Client: My target is a phasin domain-containing protein from Azospirillum, possibly just one domain of it: MLDEKPDVMLGNMLLHVNLLALGTLMTKMMAEQFRNAEDPAGKADEWLRLFEATAAQMTFANETPEWSDLTAQEFRDVLMQHIHRARAMALGEPCDPRAYLRYHGDDAKPKLPA

The starting design is a 68-residue minibinder: SKSKKEQLDEKVDALVKAYKELKKAYKEGDEEAFQKAVRNFVKQDIDLAIHIANHPEVVDLFEITKRL

Structure prediction before any mutation:
Amino acid sequence: MLDEKPDVMLGNMLLHVNLLALGTLMTKMMAEQFRNAEDPAGKADEWLRLFEATAAQMTFANETPEWSDLTAQEFRDVLMQHIHRARAMALGEPCDPRAYLRYHGDDAKPKLPA
Amino acid sequence: SKSKKEQLDEKVDALVKAYKELKKAYKEGDEEAFQKAVRNFVKQDIDLAIHIANHPEVVDLFEITKRL
């Protein structure tokens, strides 16, 4: 029922689209912040350094240690993707081709599965 | 103790609140507060994602979408 129902697939797509829309609005706010700086690229690079350091300090309580590690990596990846996209917007450059997906594991996994 | 559905509802509310605080910090022009709001929004987004993945039986995806 759950795995093969079209309603579940549609619901998942709608949820992801809504979360993507919220993330895009946040990214646009960030881009405007960067545009208002004297050096928008330098401001974005400042944010990248700050958020990378902050993401390294973030811990998540999880039910399993492997999920905790994956959550921390996903948090870092999502955060960095938002800043990279905002930087591209502020500079009028093409956006990073990596898709922003909340649950999507990109090619840069922490470890290869067995 | 709270049910998994009650926990889900709280996490949706937390994400909505995080987005409202994000907008507020942006409008006020407080860069440090906006940076913190960005981090918190992403954290709440991932926290909700984890709960949905772990407890799909209590999730009504159309209901959640309407609250966002």

How does it sit on the target?

Consultant: The structures, and every verdict on whether a swap strengthens, weakens or preserves binding, are computed rather than measured. The binder lays three helices against a largely helical, hydrophobic surface. Its first helix meets the target around M26 and M29. Its second runs F34, V38, F41, V42 and I46 along a stretch that includes target M26, M30, W47, F51 and F75, while binder E31 forms a salt bridge with target K43. The third helix and the tail cover the target from L10 to L19.

Client: What does N to R at position 54 do?

Consultant: It is predicted to stabilize the complex. The asparagine, on the second helix, has no steady partner, whereas arginine forms a salt bridge with target E63 and lies against W67. Its longer reach probably accounts for the gain. This candidate becomes the best design so far.

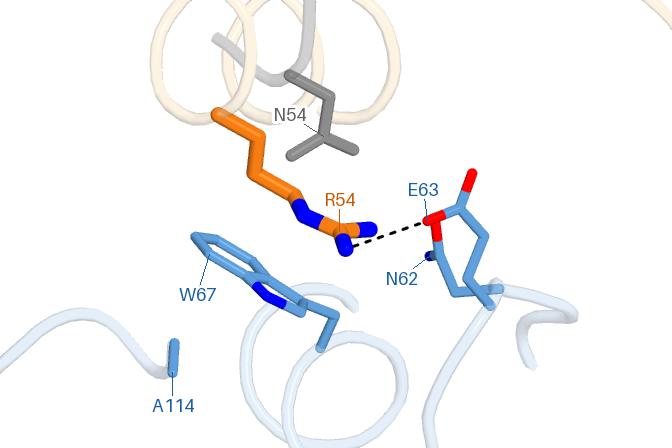
N to R at position 54, with the old side chain in gray, the new one in orange and target residues, including N62, E63 and W67, in blue. Only one of the repeated predictions is pictured each time, with dashes for its possible hydrogen bonds; some don't hold up in repeat predictions, and the text doesn't count them.

Client: And R to K at position 39, with L to I at position 61?

Consultant: Predicted binding is essentially unchanged. Lysine keeps target T54 and trades F51 for M58 and F75. On the third helix, isoleucine keeps target G11 and L15 but leaves N12. Both swaps preserve the side chain's general chemistry, which may be why little changes. Neither is kept.

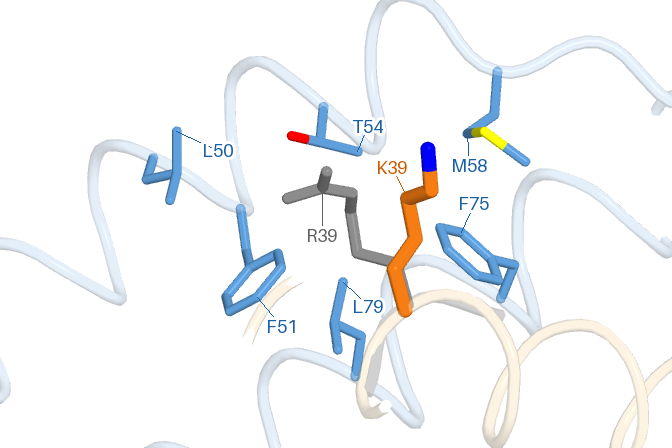
R to K at position 39, near target F51, T54, M58 and F75.

Client: How about F to S at position 34?

Consultant: That is expected to reduce affinity sharply. The phenylalanine ring, on the second helix, nestles among target M29, M30, Q33 and W47. Serine offers only a hydrogen bond to Q33, apparently a poor substitute for so much hydrophobic packing. The binder keeps F34.

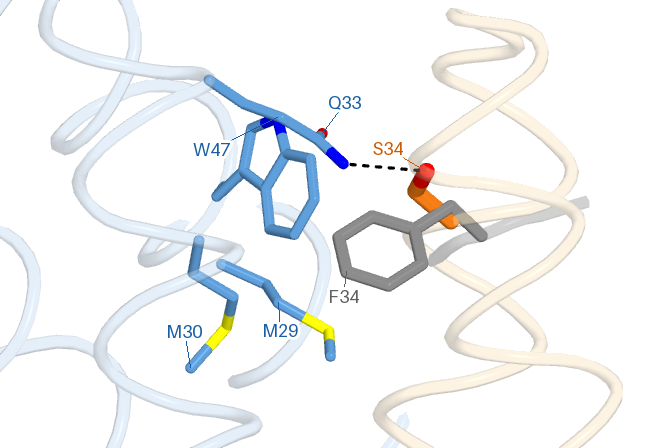
F to S at position 34, among target M29, M30, Q33 and W47.

Client: What happens with Y to R at position 26?

Consultant: This candidate scores far below the best design so far. The tyrosine, on the first helix, rests against target M29 and E32, and arginine retains only M29. A flat ring may cover the methionine better than a flexible, charged chain, though the contact change alone hardly explains so large a drop. Tyrosine stays.

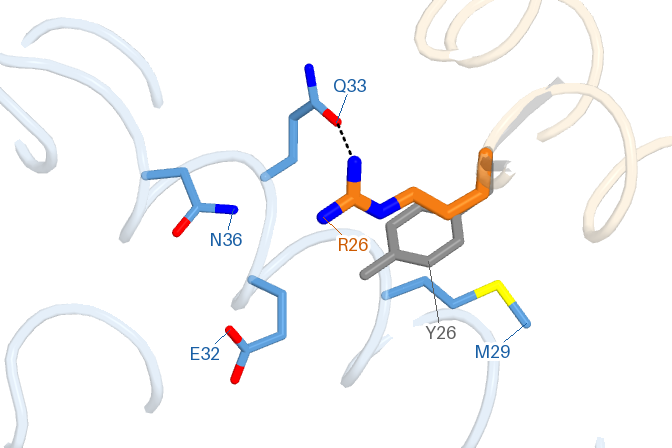
Y to R at position 26, beside target M29, E32 and Q33.

Client: And L to Y at position 61?

Consultant: Predicted binding is improved. Tyrosine keeps the leucine's contacts with target G11, N12 and L15 and also reaches V8. Glycine has no side chain, so target G11 plausibly leaves a shallow patch on its helix where a ring can lie. Y61 joins R54 in the best design so far.

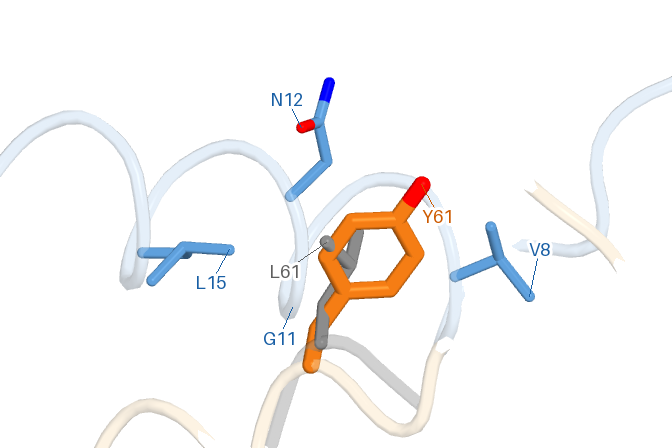
L to Y at position 61, with target V8, G11, N12 and L15.

Client: What about I to L at position 50?

Consultant: It scores level with the best design so far. Both isomers touch target W67 from the second helix, and leucine adds T71. The extra contact brings no evident benefit, so isoleucine remains.

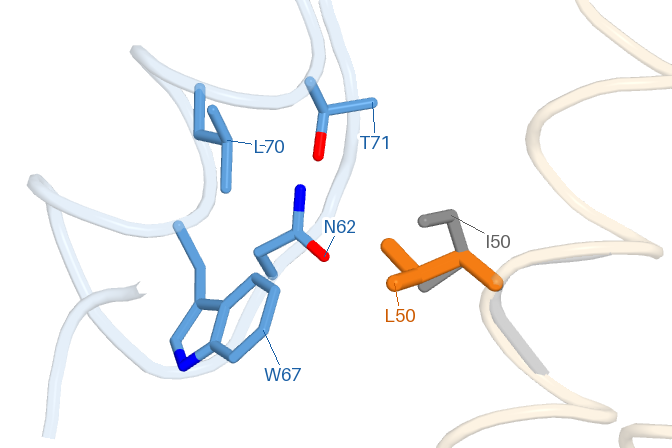
I to L at position 50, near target W67, L70 and T71.

Client: Suppose Y to S at position 26 comes with Q to I at position 35.

Consultant: The pair is expected to hurt. Serine still touches target M29, and isoleucine, on the second helix, meets target W47 and F51 as glutamine does. Given the arginine result at position 26, losing the ring is the likelier cause, but this candidate cannot separate the swaps. Both are dropped.

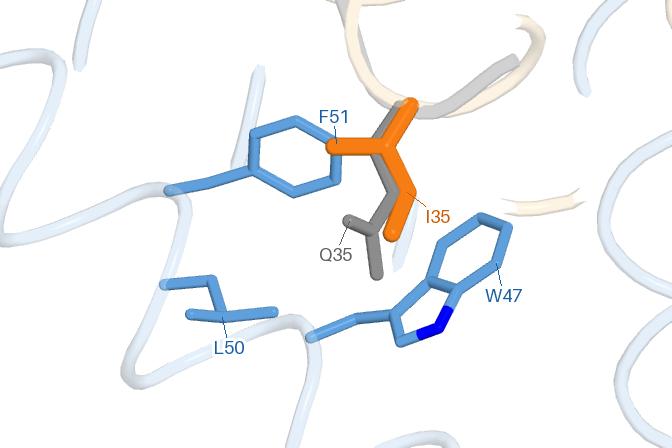
Q to I at position 35, beside target W47, L50 and F51.

Client: How does I to V at position 46 fare with D to I at position 47?

Consultant: Together they are expected to enhance affinity. On the second helix, valine preserves the contacts with target E74, F75 and V78. The aspartate has no lasting contact, while its replacement leans on target F60, and binder D45 gains a hydrogen bond to target Y103. Exchanging a charge for a hydrophobic group beside a phenylalanine is a plausible reason, though the credit belongs to the pair. Both carry forward.

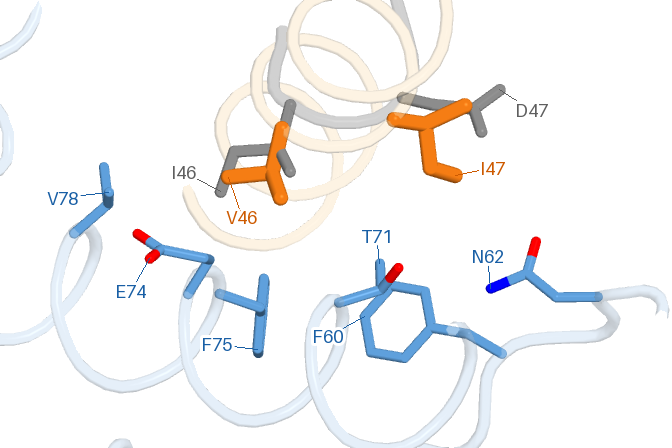
I to V at position 46 and D to I at position 47, with target F60, E74, F75 and V78.

Client: What does Y to L at position 61 do in that design?

Consultant: The swap is predicted to destabilize the complex. Leucine holds target G11 and L15 and exchanges N12 for L14. Elsewhere, a salt bridge between binder K4 and target E63 disappears. Tyrosine now comes out ahead in both directions, supporting a preference for a ring, and it stays.

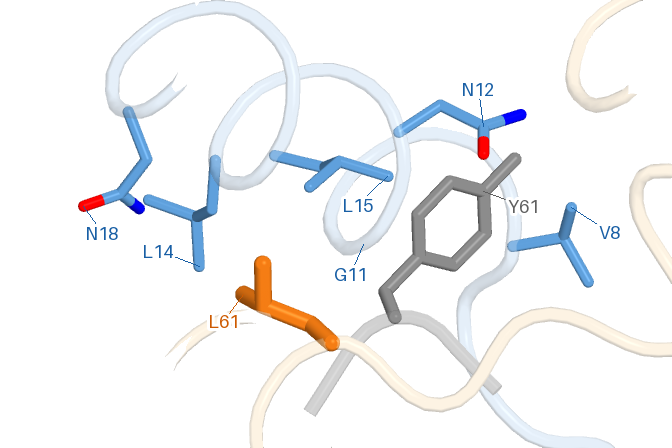
Y to L at position 61, near target G11, N12, L14 and L15.

Client: And I to L at position 52, with L to F at position 68?

Consultant: Predicted binding is reduced. On the second helix, leucine settles against target L15, which isoleucine only grazes. At the binder's tail, phenylalanine adds target L15 and L22 to the existing L19 contact. However, the binder loses its links to target E63, M58 and Y103. The local gains may shift the fit elsewhere, though neither swap can be singled out. Neither is kept.

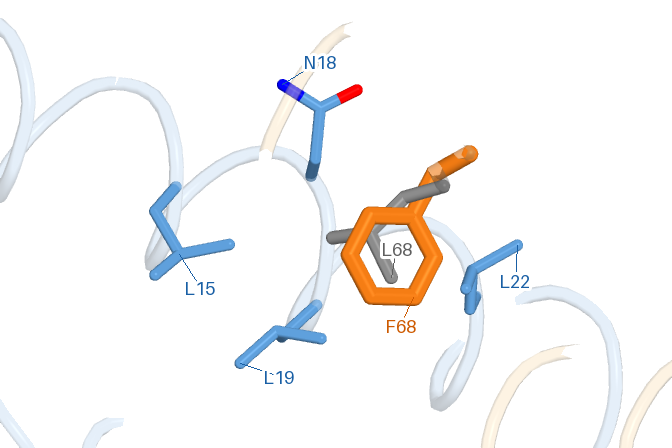
L to F at position 68, with target L15, L19 and L22.

Client: What about Q to V at position 35, plus V to W at position 46?

Consultant: This candidate is expected to hurt badly. Valine at position 35 keeps target W47 and F51 and adds L50. Tryptophan retains target E74 but loses F75 and V78, and the polar links to target E63 and Y103 also go. The bulky indole probably cannot fit where valine does, although its effect is not isolated. The pair is set aside.

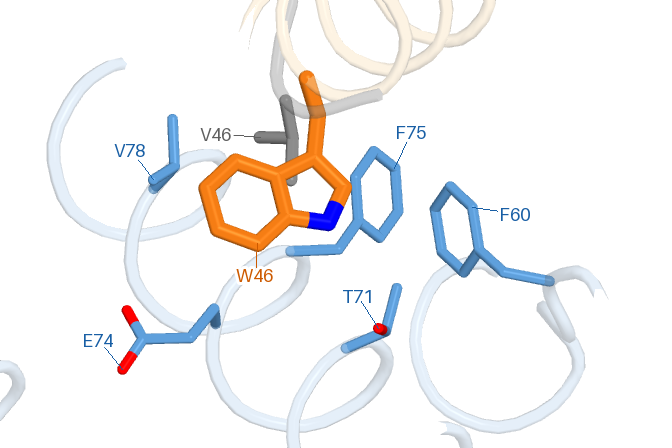
V to W at position 46, beside target E74, F75 and V78.

Client: How does V to M at position 38 compare?

Consultant: It is expected neither to help nor to hurt. From the second helix, methionine keeps target M26, M30 and F51 and extends to W47 and I83. There seems to be room for it, but the cost of ordering a flexible chain may offset the added packing. Valine remains.

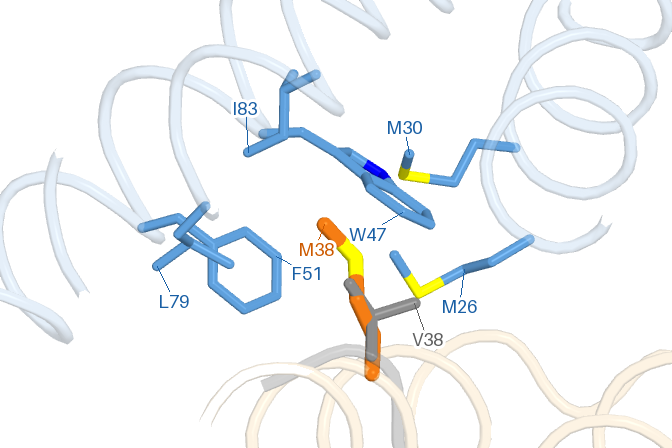
V to M at position 38, among target M26, M30, W47, F51 and I83.

Client: And F to R at position 62?

Consultant: Predicted binding is about the same. The phenylalanine, on the third helix, touches target D7, L10, G11 and L14, while arginine finds no stable partner. Either that patch contributes little, or new binder contacts with target L22, G23 and M29 compensate. The swap is not adopted.

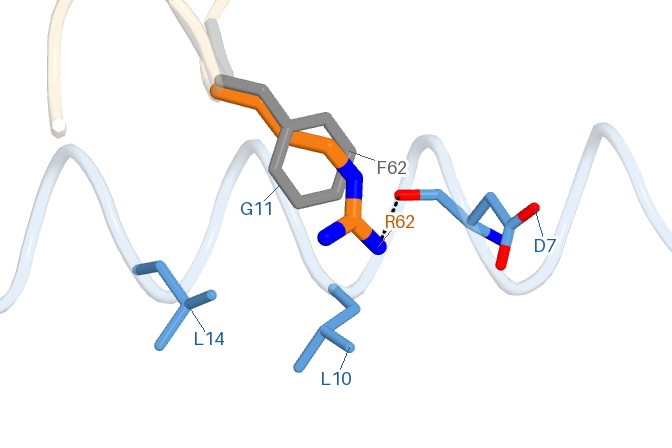
F to R at position 62, near target D7, L10, G11 and L14.

Client: What of Q to M at position 35, with F to M at position 62?

Consultant: They score on a par with the best design so far. Methionine at position 35 adds target L50 to W47 and F51, while the one at position 62 keeps target G11 and L14 but gives up D7 and L10. This again suggests that position 62 is tolerant. Neither swap carries forward.

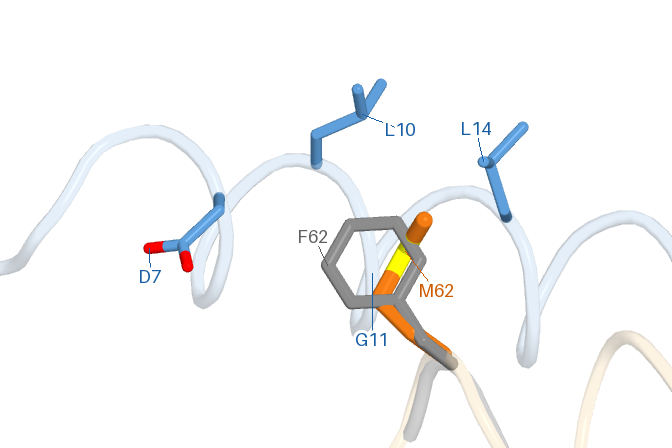
F to M at position 62, with target D7, L10, G11 and L14.

Client: What happens with Y to F at position 61?

Consultant: Expected affinity holds steady. Phenylalanine meets target G11, N12 and L15 just as tyrosine does. Taken with the leucine comparisons, that suggests the ring matters and the hydroxyl is dispensable. The best design so far keeps tyrosine.

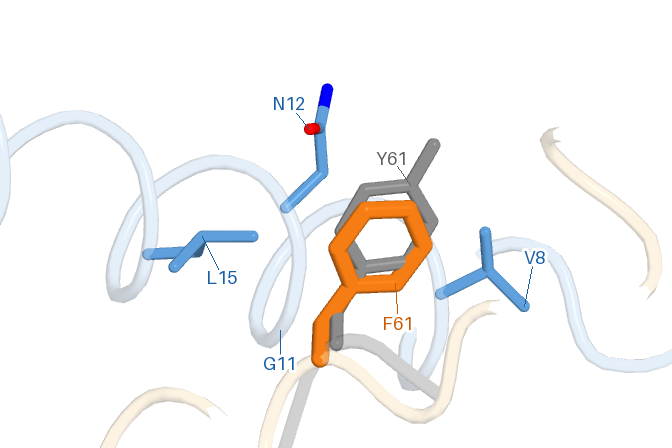
Y to F at position 61, beside target G11, N12 and L15.

Client: And E to D at position 31?

Consultant: This leaves predicted binding effectively unchanged. Both acids, early in the second helix, form the salt bridge with target K43. The shorter aspartate hydrogen-bonds to target Q33 instead of W47 and avoids the like charge of target E46, but no longer packs against that lysine. These differences may cancel, and glutamate stays.

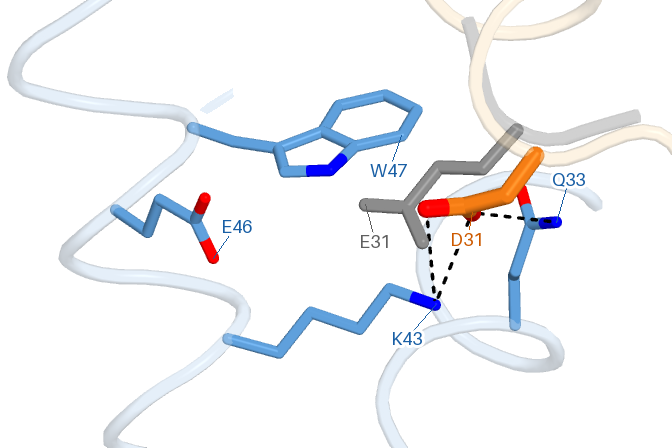
E to D at position 31, with target Q33, K43, E46 and W47.

Client: How about R to I at position 39, with R to Q at position 54?

Consultant: The combination scores above the best design so far. Isoleucine touches target F51 and T54 as arginine does, without bringing a charge to a largely hydrophobic patch. At position 54, arginine in this design touches target W67 but no longer shows its salt bridge. Glutamine keeps that packing and hydrogen-bonds to target N62, while binder H55 gains a hydrogen bond to target E63. Either swap could be responsible, and both are kept.

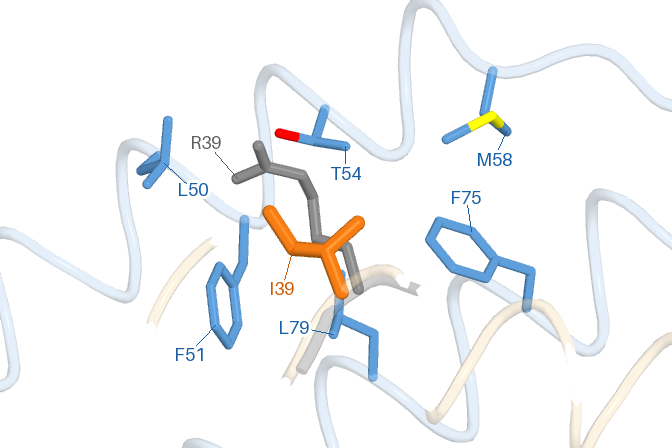
R to I at position 39, near target F51 and T54.

Client: What does V to T at position 42 do?

Consultant: No real change in affinity is expected. Threonine, in the middle of the second helix, keeps target F75, V78 and L79 and adds H82. Its branched shape resembles valine's, which probably preserves the fit. Valine stays.

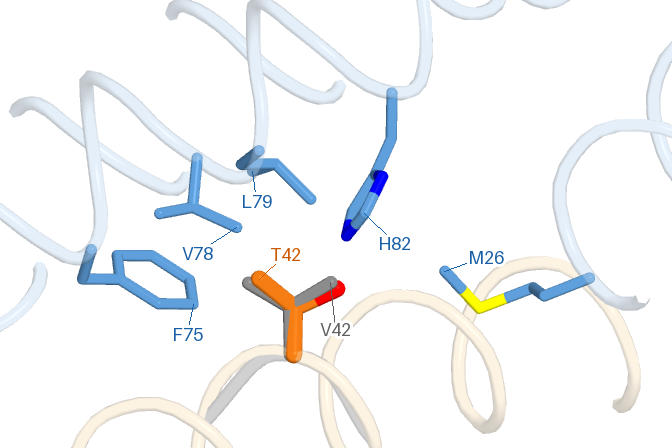
V to T at position 42, among target F75, V78, L79 and H82.

Client: Which design ranks highest overall?

Consultant: It is this one: SKSKKEQLDEKVDALVKAYKELKKAYKEGDEEAFQKAVINFVKQDVILAIHIAQHPEVVDYFEITKRL

Relative to the start, it carries R to I at position 39, I to V at position 46, D to I at position 47, N to Q at position 54 and L to Y at position 61. It scores far above the starting design, and its interface is predicted with confidence.

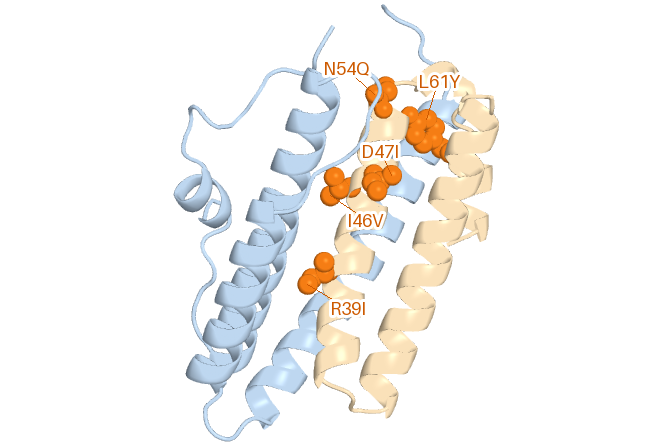
The whole final complex, with the target in pale blue, the binder in pale orange and side chains that differ from the start as orange spheres.

Client: So what does this target want from a binder?

Consultant: The predictions favor a long hydrophobic face with well-placed aromatic rings. The clearest cases are binder F34 against target M29, M30 and W47, binder Y26 over target M29, and tyrosine or phenylalanine at position 61 over target G11 and L15.

Along the second helix, they favor modestly sized, mostly nonpolar side chains: valine or methionine at 38, valine or threonine at 42, and isoleucine or leucine at 50. Valine at 46 with isoleucine at 47 is favored as a pair, as is isoleucine at 39 with glutamine at 54. Polar groups appear to suit the ends of that helix, with either acid at 31 facing target K43, and a long polar side chain at 54 reaching target W67 and the loop at N62 and E63.

The predictions argue against replacing the rings at 26 and 34 with small or charged residues and, less certainly, against extra bulk at 46 or 68. Contacts alone are a poor guide, since position 38 gains them and position 62 loses them with little change in predicted binding.